The target is a bacterial chaperone that assists assembly of the molybdenum cofactor into nitrate reductase. The site addressed here spans helical surfaces and neighboring loops, where acidic side chains lie among aromatic and aliphatic ones. The starting design was a 75-residue minibinder with three helices. Every structure and binding outcome described here was computed, and none was measured.

Target sequence: MSMQQSYHALARLFEYPQEREQLLASYDALSSYLRRSGIESRAHLFGEMLENCTLAELQEDYVARFDFNPAAAPYLGHHLYGDNQKKGGYMIQVKQEYGRHDFDAPGDELPDHLGVLLAFLAHLARRGEDGFRREFIEKLVLPGINKLLGSSIERDPSPWLTLVEAAELLCSADCREEATC

Starting binder sequence: MSKEEREEFREYLEEFQYYRAEIIRAAYESDDPDYKYIVEFFRNVEALARSKNWREGFRELLEFMEELLERLRRR

This is the structural model for those sequences.
């Protein structure tokens, strides 16, 4: 399991759930990478939810946690800037980097959605653009993830929010793996 | 939530997901002021996410989303 495949799997888990078996496959890929890499996470709580819930229940919980809960909404521009005009600038900047790196972002989601950002990281890993990927994470991804975690995790973390924790852990590990010989 | 309420909630969710995807597609296809509409859309979703009356909140949200999509697609 590669870093590219783990970013891809996690990106798919942040999509509105449409097929339970796709969620299971993506979770298995993420879980395998986390275990192999020695990354301790609470993502197993998400795995338990997948085993115990119908697709309809997963869809209901997704919307409750991500669409109608501003504290946990997975839009990094929101957490970084709120209603500030800088949110628009952030979204434009991110969309421009997608174009510069030939990333075909999904047309049905906003550019600052954490799932789209993770898919972009998978794309950069696939292309071997490691230096830029790590800089992009440090400047444009981790600060937003940390704000999201600070606003949501402490109250009543749902299993969906353990995926946000997993995103932070993957991104932090990626930046630490830079050669330091 | 009762069984009937869960089915009604799911119907609202399906409409919400439809309009959400279509609004985002329309905003991406418009090079001019697409991010204005996106910011306005999410500001309204946040406001309605704080609503205590989910039926009224969903109905108002879906009406807004339908109007927003119409504006983004043309005219």
């Amino acid at each position: 399991m590669s870093m590219q495949q783990s970013y891809h799997a996690l990106a798919r888990l942040f999509e509105y759930p449409q097929e339970r078996e796709q969620l299971l496959a993506s979770y298995d890929a993420l879980s395998s990478y986390l275990r192999r890499s020695g990354i301790e996470s609470r993502a197993h709580l998400f795995g338990e939810m997948l085993e115990n819930c119908t697709l309809a229940e997963l869809q209901e919980d997704y919307v409750a946690r991500f669409d109608f809960n501003p504290a946990a909404a997975p839009y990094l521009g929101h957490h970084l800037y709120g209603d500030n005009q800088k949110k628009g600038g952030y979204m434009i900047q991110v969309k421009q980097e997608y174009g510069r790196h030939d990333f075909d972002a999904p047309g049905d989601e906003l550019p600052d959605h954490l799932g789209v950002l993770l898919a972009f990281l998978a794309h950069l890993a696939r292309r071997g653009e490691d230096g830029f990927r790590r800089e992009f994470i440090e400047k444009l991804v981790l600060p937003g993830i940390n704000k999201l975690l600070g606003s949501s995790i402490e109250r009543d973390p749902s299993p969906w929010l353990t995926l946000v924790e997993a995103a932070e852990l993957l991104c932090s590990a990626d930046c630490r793996e830079e050669a330091t010989c | 939530m009762s069984k009937e309420e869960r089915e009604e909630f799911r119907e609202y969710l399906e409409e919400f997901q439809y309009y959400r995807a279509e609004i985002i597609r329309a905003a991406y296809e418009s090079d001019d002021p697409d991010y204005k509409y996106i910011v306005e859309f999410f500001r309204n979703v946040e406001a309605l996410a704080r609503s205590k009356n989910w039926r009224e909140g969903f109905r108002e949200l879906l009406e807004f989303m339908e109007e927003l999509l119409e504006r983004l697609r043309r005219r």

In the starting model, binder helix 1 ran from target A56, E60 and V63, past D67 and F68, to the target loop spanning G107 to P111. Helix 2 faced target P70, Y75, D83, M91 and L110, and helix 3 reached target F68. Mutations below always refer to the binder. Each variant was built on, and compared with, the parent sequence, meaning the best design up to that point.

The predicted effect of Q17A+R43A was unfavorable for binding. In the parent, Q17 on helix 1 rested against target Y16, and R43 on helix 2 formed a salt bridge with target D83. Alanine is too short to reproduce either contact, and the variant could not be placed reliably on the target. The cost could not be divided between the two mutations, and both were discarded.

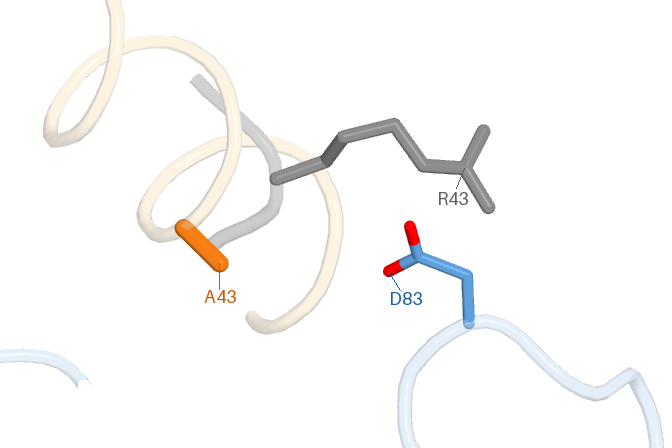
R43A beside target D83, with the variant laid onto the parent's pose; in the close-ups, old side chains are gray, new ones orange and target residues blue. These views use one predicted model apiece and draw its polar contacts as dashes; a bond that most other predictions lack is treated as absent in the text.

The binder with I24L was expected to bind about as avidly as the parent sequence. Leucine at this helix 1 position lay against target D108, E109 and L110, just as isoleucine had. Nearby, binder R25 lost its salt bridge to target D108 and its backbone hydrogen bond to target G107, and binder Y28 left G107. The loop apparently accepted either aliphatic shape with some adjustment, and the parent was retained.

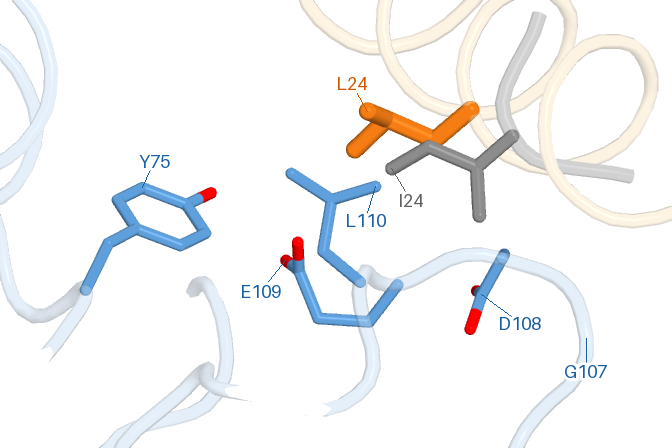
I24L among target Y75, G107, D108, E109 and L110.

When F16E+F42L was applied, predicted binding weakened sharply. F16 on helix 1 had lain against target D67 and F68, and F42 on helix 2 against target Y75 and L110. No dependable bound structure emerged. Glutamate would put a negative charge beside D67, while leucine would offer Y75 less surface than a ring, so either may have contributed. Neither was kept.

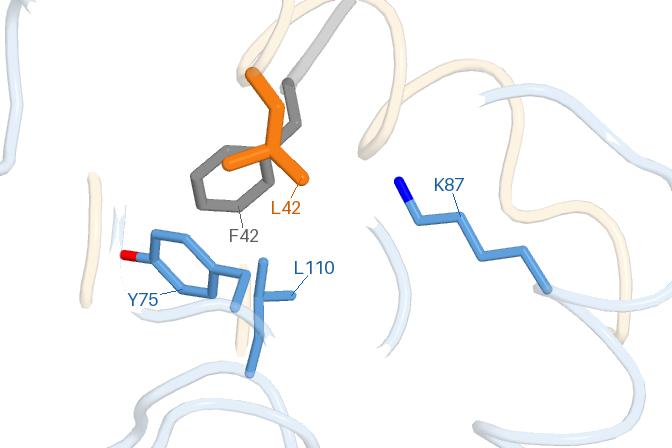
F42L with target Y75, K87 and L110.

Introducing I24E greatly lowered predicted binding and left the binder's placement uncertain. Isoleucine had covered target L110 and touched the acidic D108 and E109. A carboxylate there would probably be repelled by the two acids and make a poor partner for the leucine. Together with the tolerance of I24L, this suggested that position 24 needed nonpolar character more than one exact shape. Isoleucine stayed.

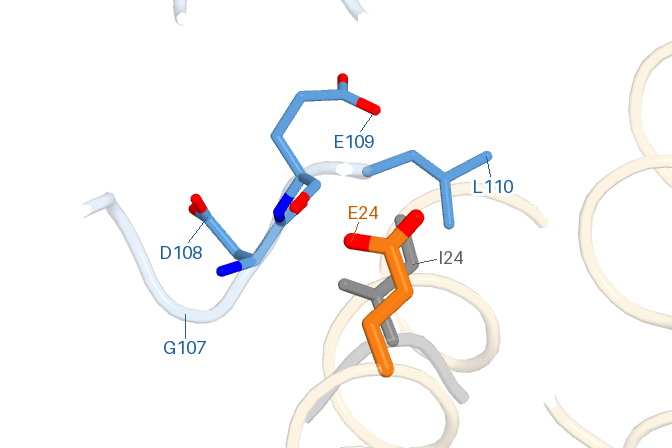
I24E near target G107 to L110, with the variant superimposed on the parent's pose.

For R25H+D34H, modelled binding deteriorated severely relative to the parent sequence. R25 on helix 1 had paired with target D108 and made a backbone hydrogen bond to target G107, whereas loop residue D34 had no persistent partner on the target. Histidine is shorter than arginine and mostly neutral, so loss of the charge pair was a plausible cause. With no trustworthy complex to inspect, an effect of D34H on the binder's own loop could not be excluded. The pair was dropped.

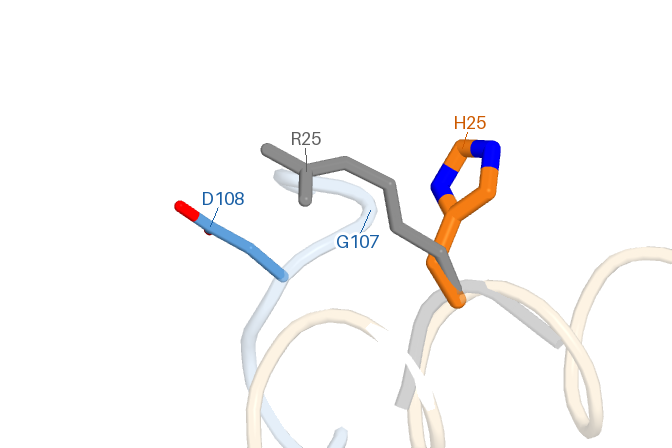
R25H next to target G107 and D108, with the variant laid onto the parent's pose.

Once F16I+I38L was in the sequence, predicted affinity was lower, and the binding mode was unresolved. F16I removed the ring that had met target D67 and F68, and I38L reshaped the helix 2 side chain touching target L110. Both replacements were hydrophobic, which suggested that size or shape also mattered at one or both positions. The parent was unchanged.

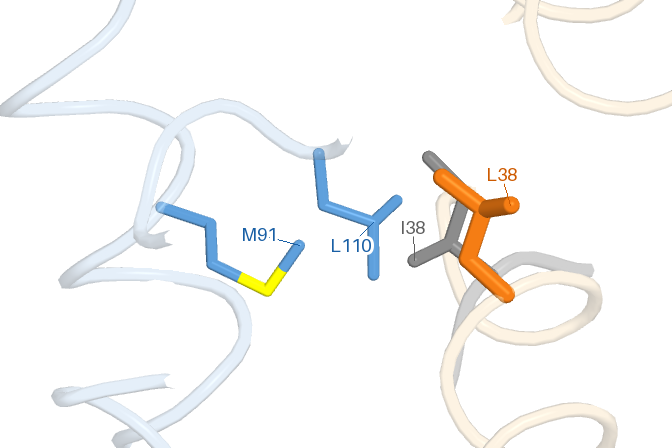
I38L by target M91 and L110, with the variant overlaid on the parent's pose.

The computed effect of R10Y was strongly unfavorable for binding. R10, early in helix 1, had only leaned on target A56, yet the variant had no convincing position on the target. That modest contact did not explain so large a loss. A bulky ring may have fitted poorly, or the arginine's charge may have helped near target E60. The mutation was not retained.

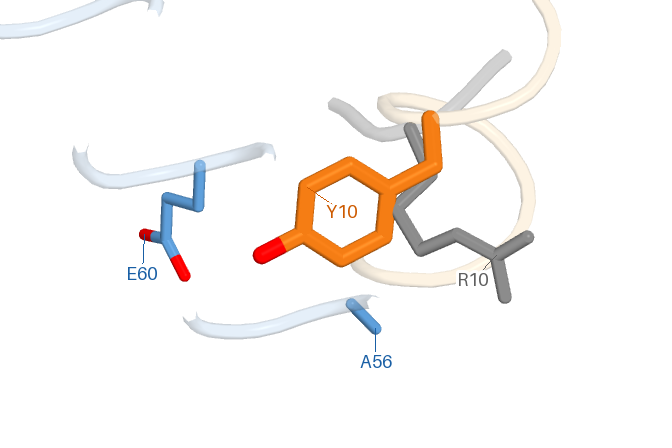
R10Y with target A56 and E60.

The binder with I38W was expected to bind far less avidly than the parent sequence. Isoleucine had sat against target L110, which also touched binder I24 and F42. Tryptophan probably overfilled this shared nonpolar space, although the predicted complex was too uncertain to demonstrate a clash. I38 was kept.

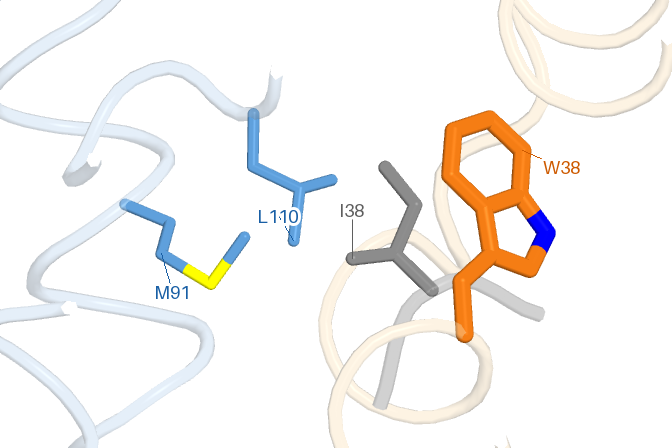
I38W near target M91 and L110, with the variant placed on the parent's pose.

With F42L+L61V applied, the predicted association weakened. F42 had contacted target Y75 and L110, and L61 on helix 3 had reached target F68. Both mutations shrank a hydrophobic side chain and may have left gaps, but no reliable structure was obtained. F42L had now appeared in two poorer variants, never alone, so its own cost remained unknown. Neither mutation went forward.

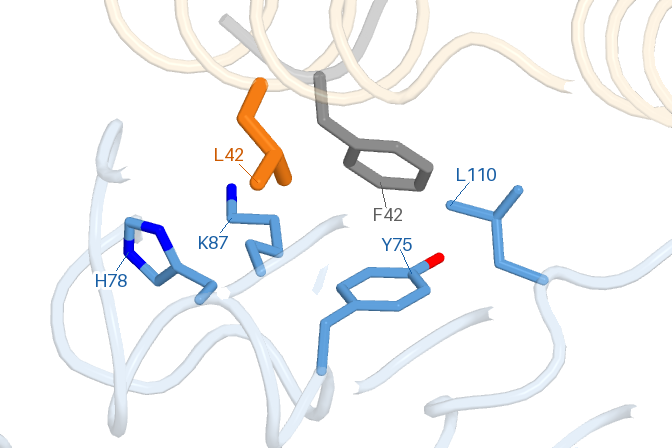
F42L among target Y75, H78, K87 and L110.

Introducing F16Y+Q17F raised predicted binding to the target. Binder Y16 preserved the ring's contacts with target D67 and F68 and added a hydrogen bond to D67. Binder F17 still met the target's own Y16 and now also covered target V63. Elsewhere, binder R10 eased away from target A56, binder L13 left target E60, and the backbone bond from binder R25 to target G107 disappeared. The added hydrogen bond and nonpolar surface presumably outweighed these losses, though neither mutation was tested separately. This variant became the parent sequence.

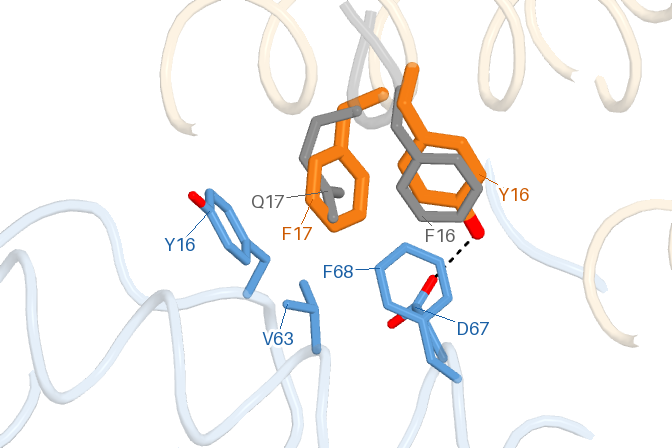
F16Y and Q17F with target Y16, V63, D67 and F68.

For R6E+F17A, predicted binding fell far below that of the new parent. R6 on helix 1 had formed a salt bridge with target E60, and glutamate would turn that attraction into repulsion. F17A removed the ring lying on target Y16 and V63. Either change might have accounted for the lack of a well-defined complex, and both were set aside.

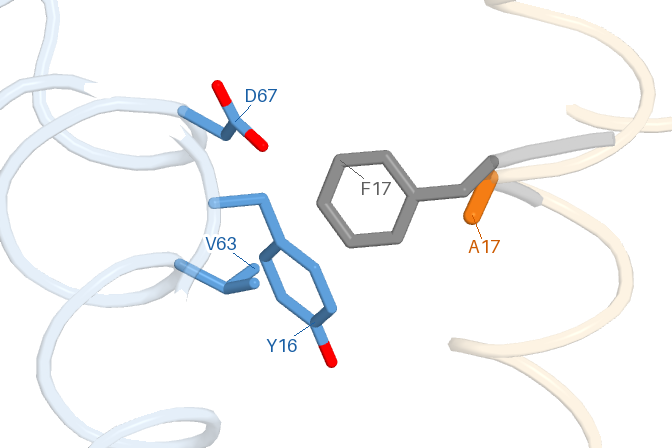
F17A facing target Y16, V63 and D67.

Once R6L+I24L was in place, computed affinity was lower. L6 still touched target E60 but could not form a salt bridge. L24 kept the contacts with target D108, E109 and L110, and binder R10 returned to target A56. Because I24L alone had been about neutral in the earlier parent, the lost charge at position 6 was the likelier cause. The parent sequence stood.

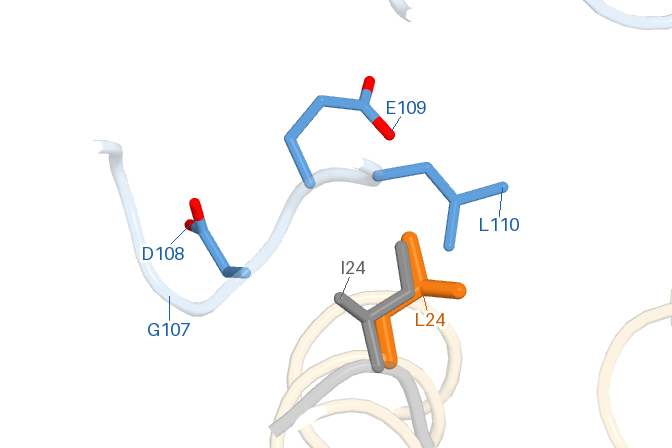
I24L against target G107, D108, E109 and L110.

The predicted effect of Y16L was highly unfavorable for binding. The binder's tyrosine had hydrogen-bonded to target D67 while resting against D67 and F68. Leucine has neither the hydroxyl nor the flat ring, and the variant found no well-supported binding mode. This single mutation, consistent with the earlier variants containing F16E and F16I, pointed to a preference for an aromatic residue here. Tyrosine remained.

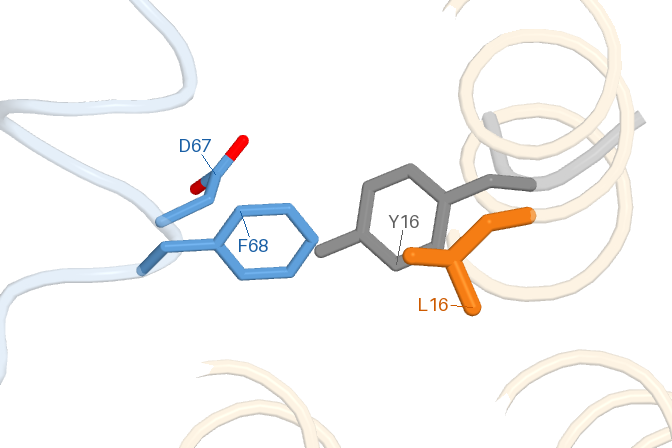
Y16L beside target D67 and F68.

The binder with R10H+W54L was expected to bind more avidly than the parent sequence. R10 had only grazed target A56 and Q59, whereas H10 settled against A56, Q59 and E60 and hydrogen-bonded to the last two. A compact ring able to donate and accept hydrogen bonds may have suited this spot better than arginine or the larger tyrosine tried in the earlier parent. Position 54 on helix 3 made no lasting target contact as either residue. H10 was therefore the more visible explanation, but an indirect contribution from L54 was possible. Both mutations entered the parent sequence.

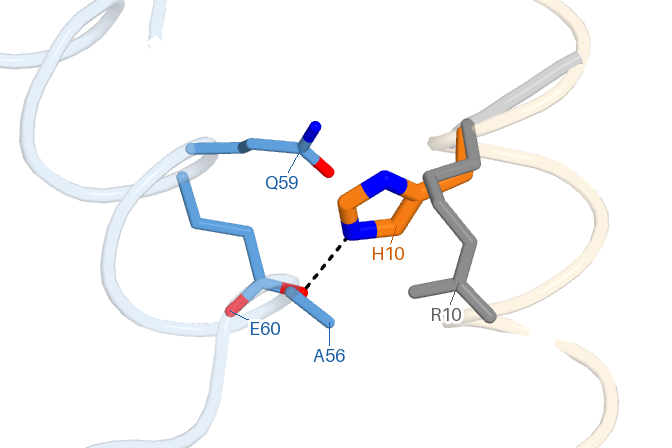
R10H with target A56, Q59 and E60.

When Y35R+F64I was applied, predicted binding persisted about unchanged. Y35 on helix 2 had touched target M91, while R35 lay near the like charge of target K95. The salt bridge between binder R43 and target D83 was also lost. Position 64 on helix 3 had no regular target contact before or after. These seemingly adverse changes did not explain the neutral outcome, and the variant was not adopted.

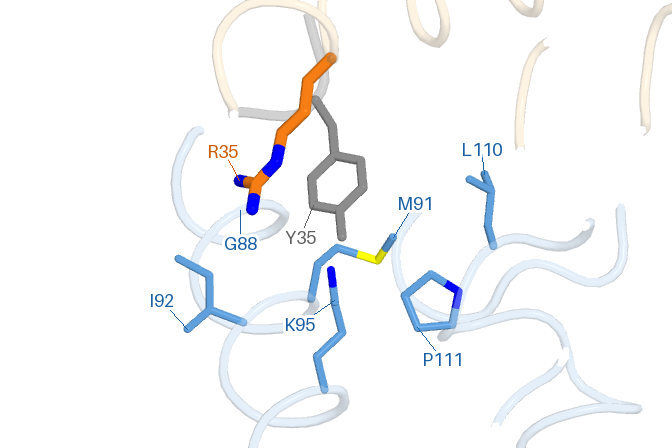
Y35R near target G88, M91, I92 and K95.

Introducing Y35R+V45A lowered predicted binding. This time R35 lay against target G88 and I92, in place of the tyrosine's contact with M91. V45 on helix 2 had packed against target F68, but alanine only brushed D67 and F68. Since Y35R had been tolerated alongside F64I, thinner coverage of F68 was the more likely cause, though V45A was not isolated. Both were discarded.

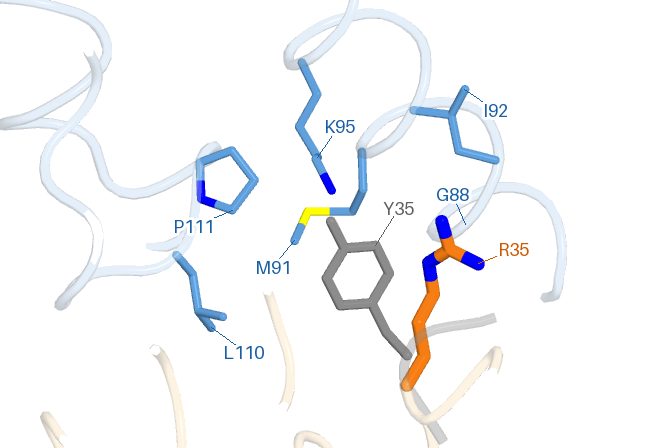
Y35R with target G88, M91, I92 and L110.

For R6M+R20Q, modelled binding deteriorated drastically, with no credible docked structure. R6 had paired with target E60. R20, midway along helix 1, had formed salt bridges to target D67 and E109 and a hydrogen bond to target Y75, linking separate parts of the site. Neutral replacements could not reproduce those charge pairs. The milder loss with R6L+I24L hinted that R20Q mattered considerably, although the accompanying mutations and parents differed. Both arginines were retained.

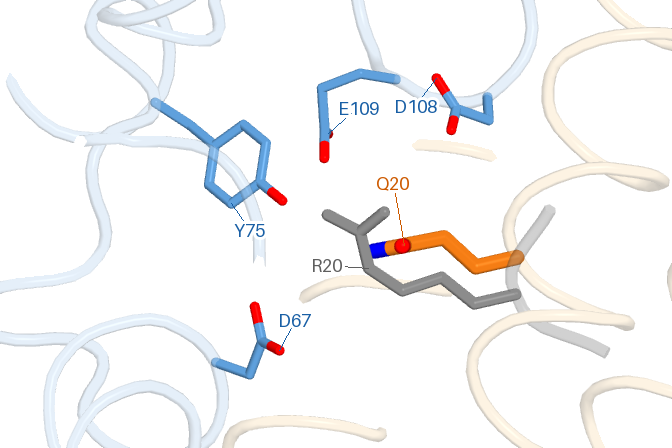
R20Q among target D67, Y75, D108 and E109.

Once E29N was in the sequence, predicted affinity was higher. E29, in the loop after helix 1, had made no sustained contact with the target. N29 hydrogen-bonded to target K95 and to the backbone of target G107, and also lay against G107. The short, neutral amide apparently fitted these partners well, and removing a negative charge near the target's acidic loop may also have helped. The mutation was carried forward.

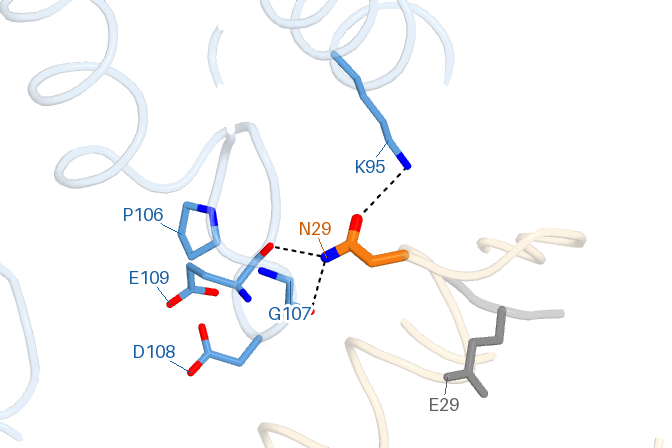
E29N with target K95 and P106 to E109, the previous binder laid onto the new pose.

This last variant was the best design overall. It carried R10H, F16Y, Q17F, E29N and W54L, was predicted to bind far better than the starting design, and had a confidently modelled interface.

Final binder sequence: MSKEEREEFHEYLEEYFYYRAEIIRAAYNSDDPDYKYIVEFFRNVEALARSKNLREGFRELLEFMEELLERLRRR

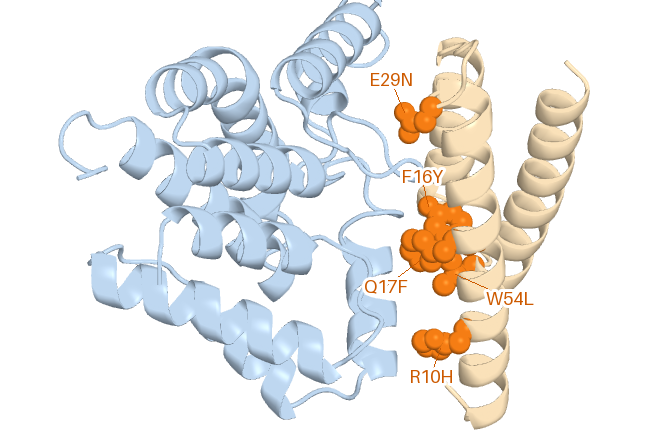
The whole final complex, with the target in pale blue, the binder in pale orange and side chains that differ from the start as orange spheres.

Taken together, the predictions favored a binder that covered the target's nonpolar patches and met the surrounding acids with positive charges or hydrogen bonds. Helix 1 carried much of the interface. It was best served by an aromatic residue at 16, with tyrosine reaching target D67 and F68, and by an aliphatic residue at 24 against target L110. The preferred design also had F17 on target Y16 and V63, and arginines at 6, 20 and 25 facing target E60, D67 with E109, and D108, respectively. On helix 2, I38 and F42 covered target L110, and V45 covered target F68. Much of this support came from paired mutations, so individual contributions remained uncertain.

At the edges, the predictions favored compact hydrogen-bonding side chains: asparagine at 29 for target K95 and G107, and probably histidine at 10 for target Q59 and E60. Binder position 35 appeared more permissive. The changes to avoid were an acid at 24, leucine at 16, tyrosine at 10 and tryptophan at 38. Less directly, the predictions also argued against removing the helix 1 arginines at 6, 20 and 25 or shrinking the side chains that covered target F68 and L110.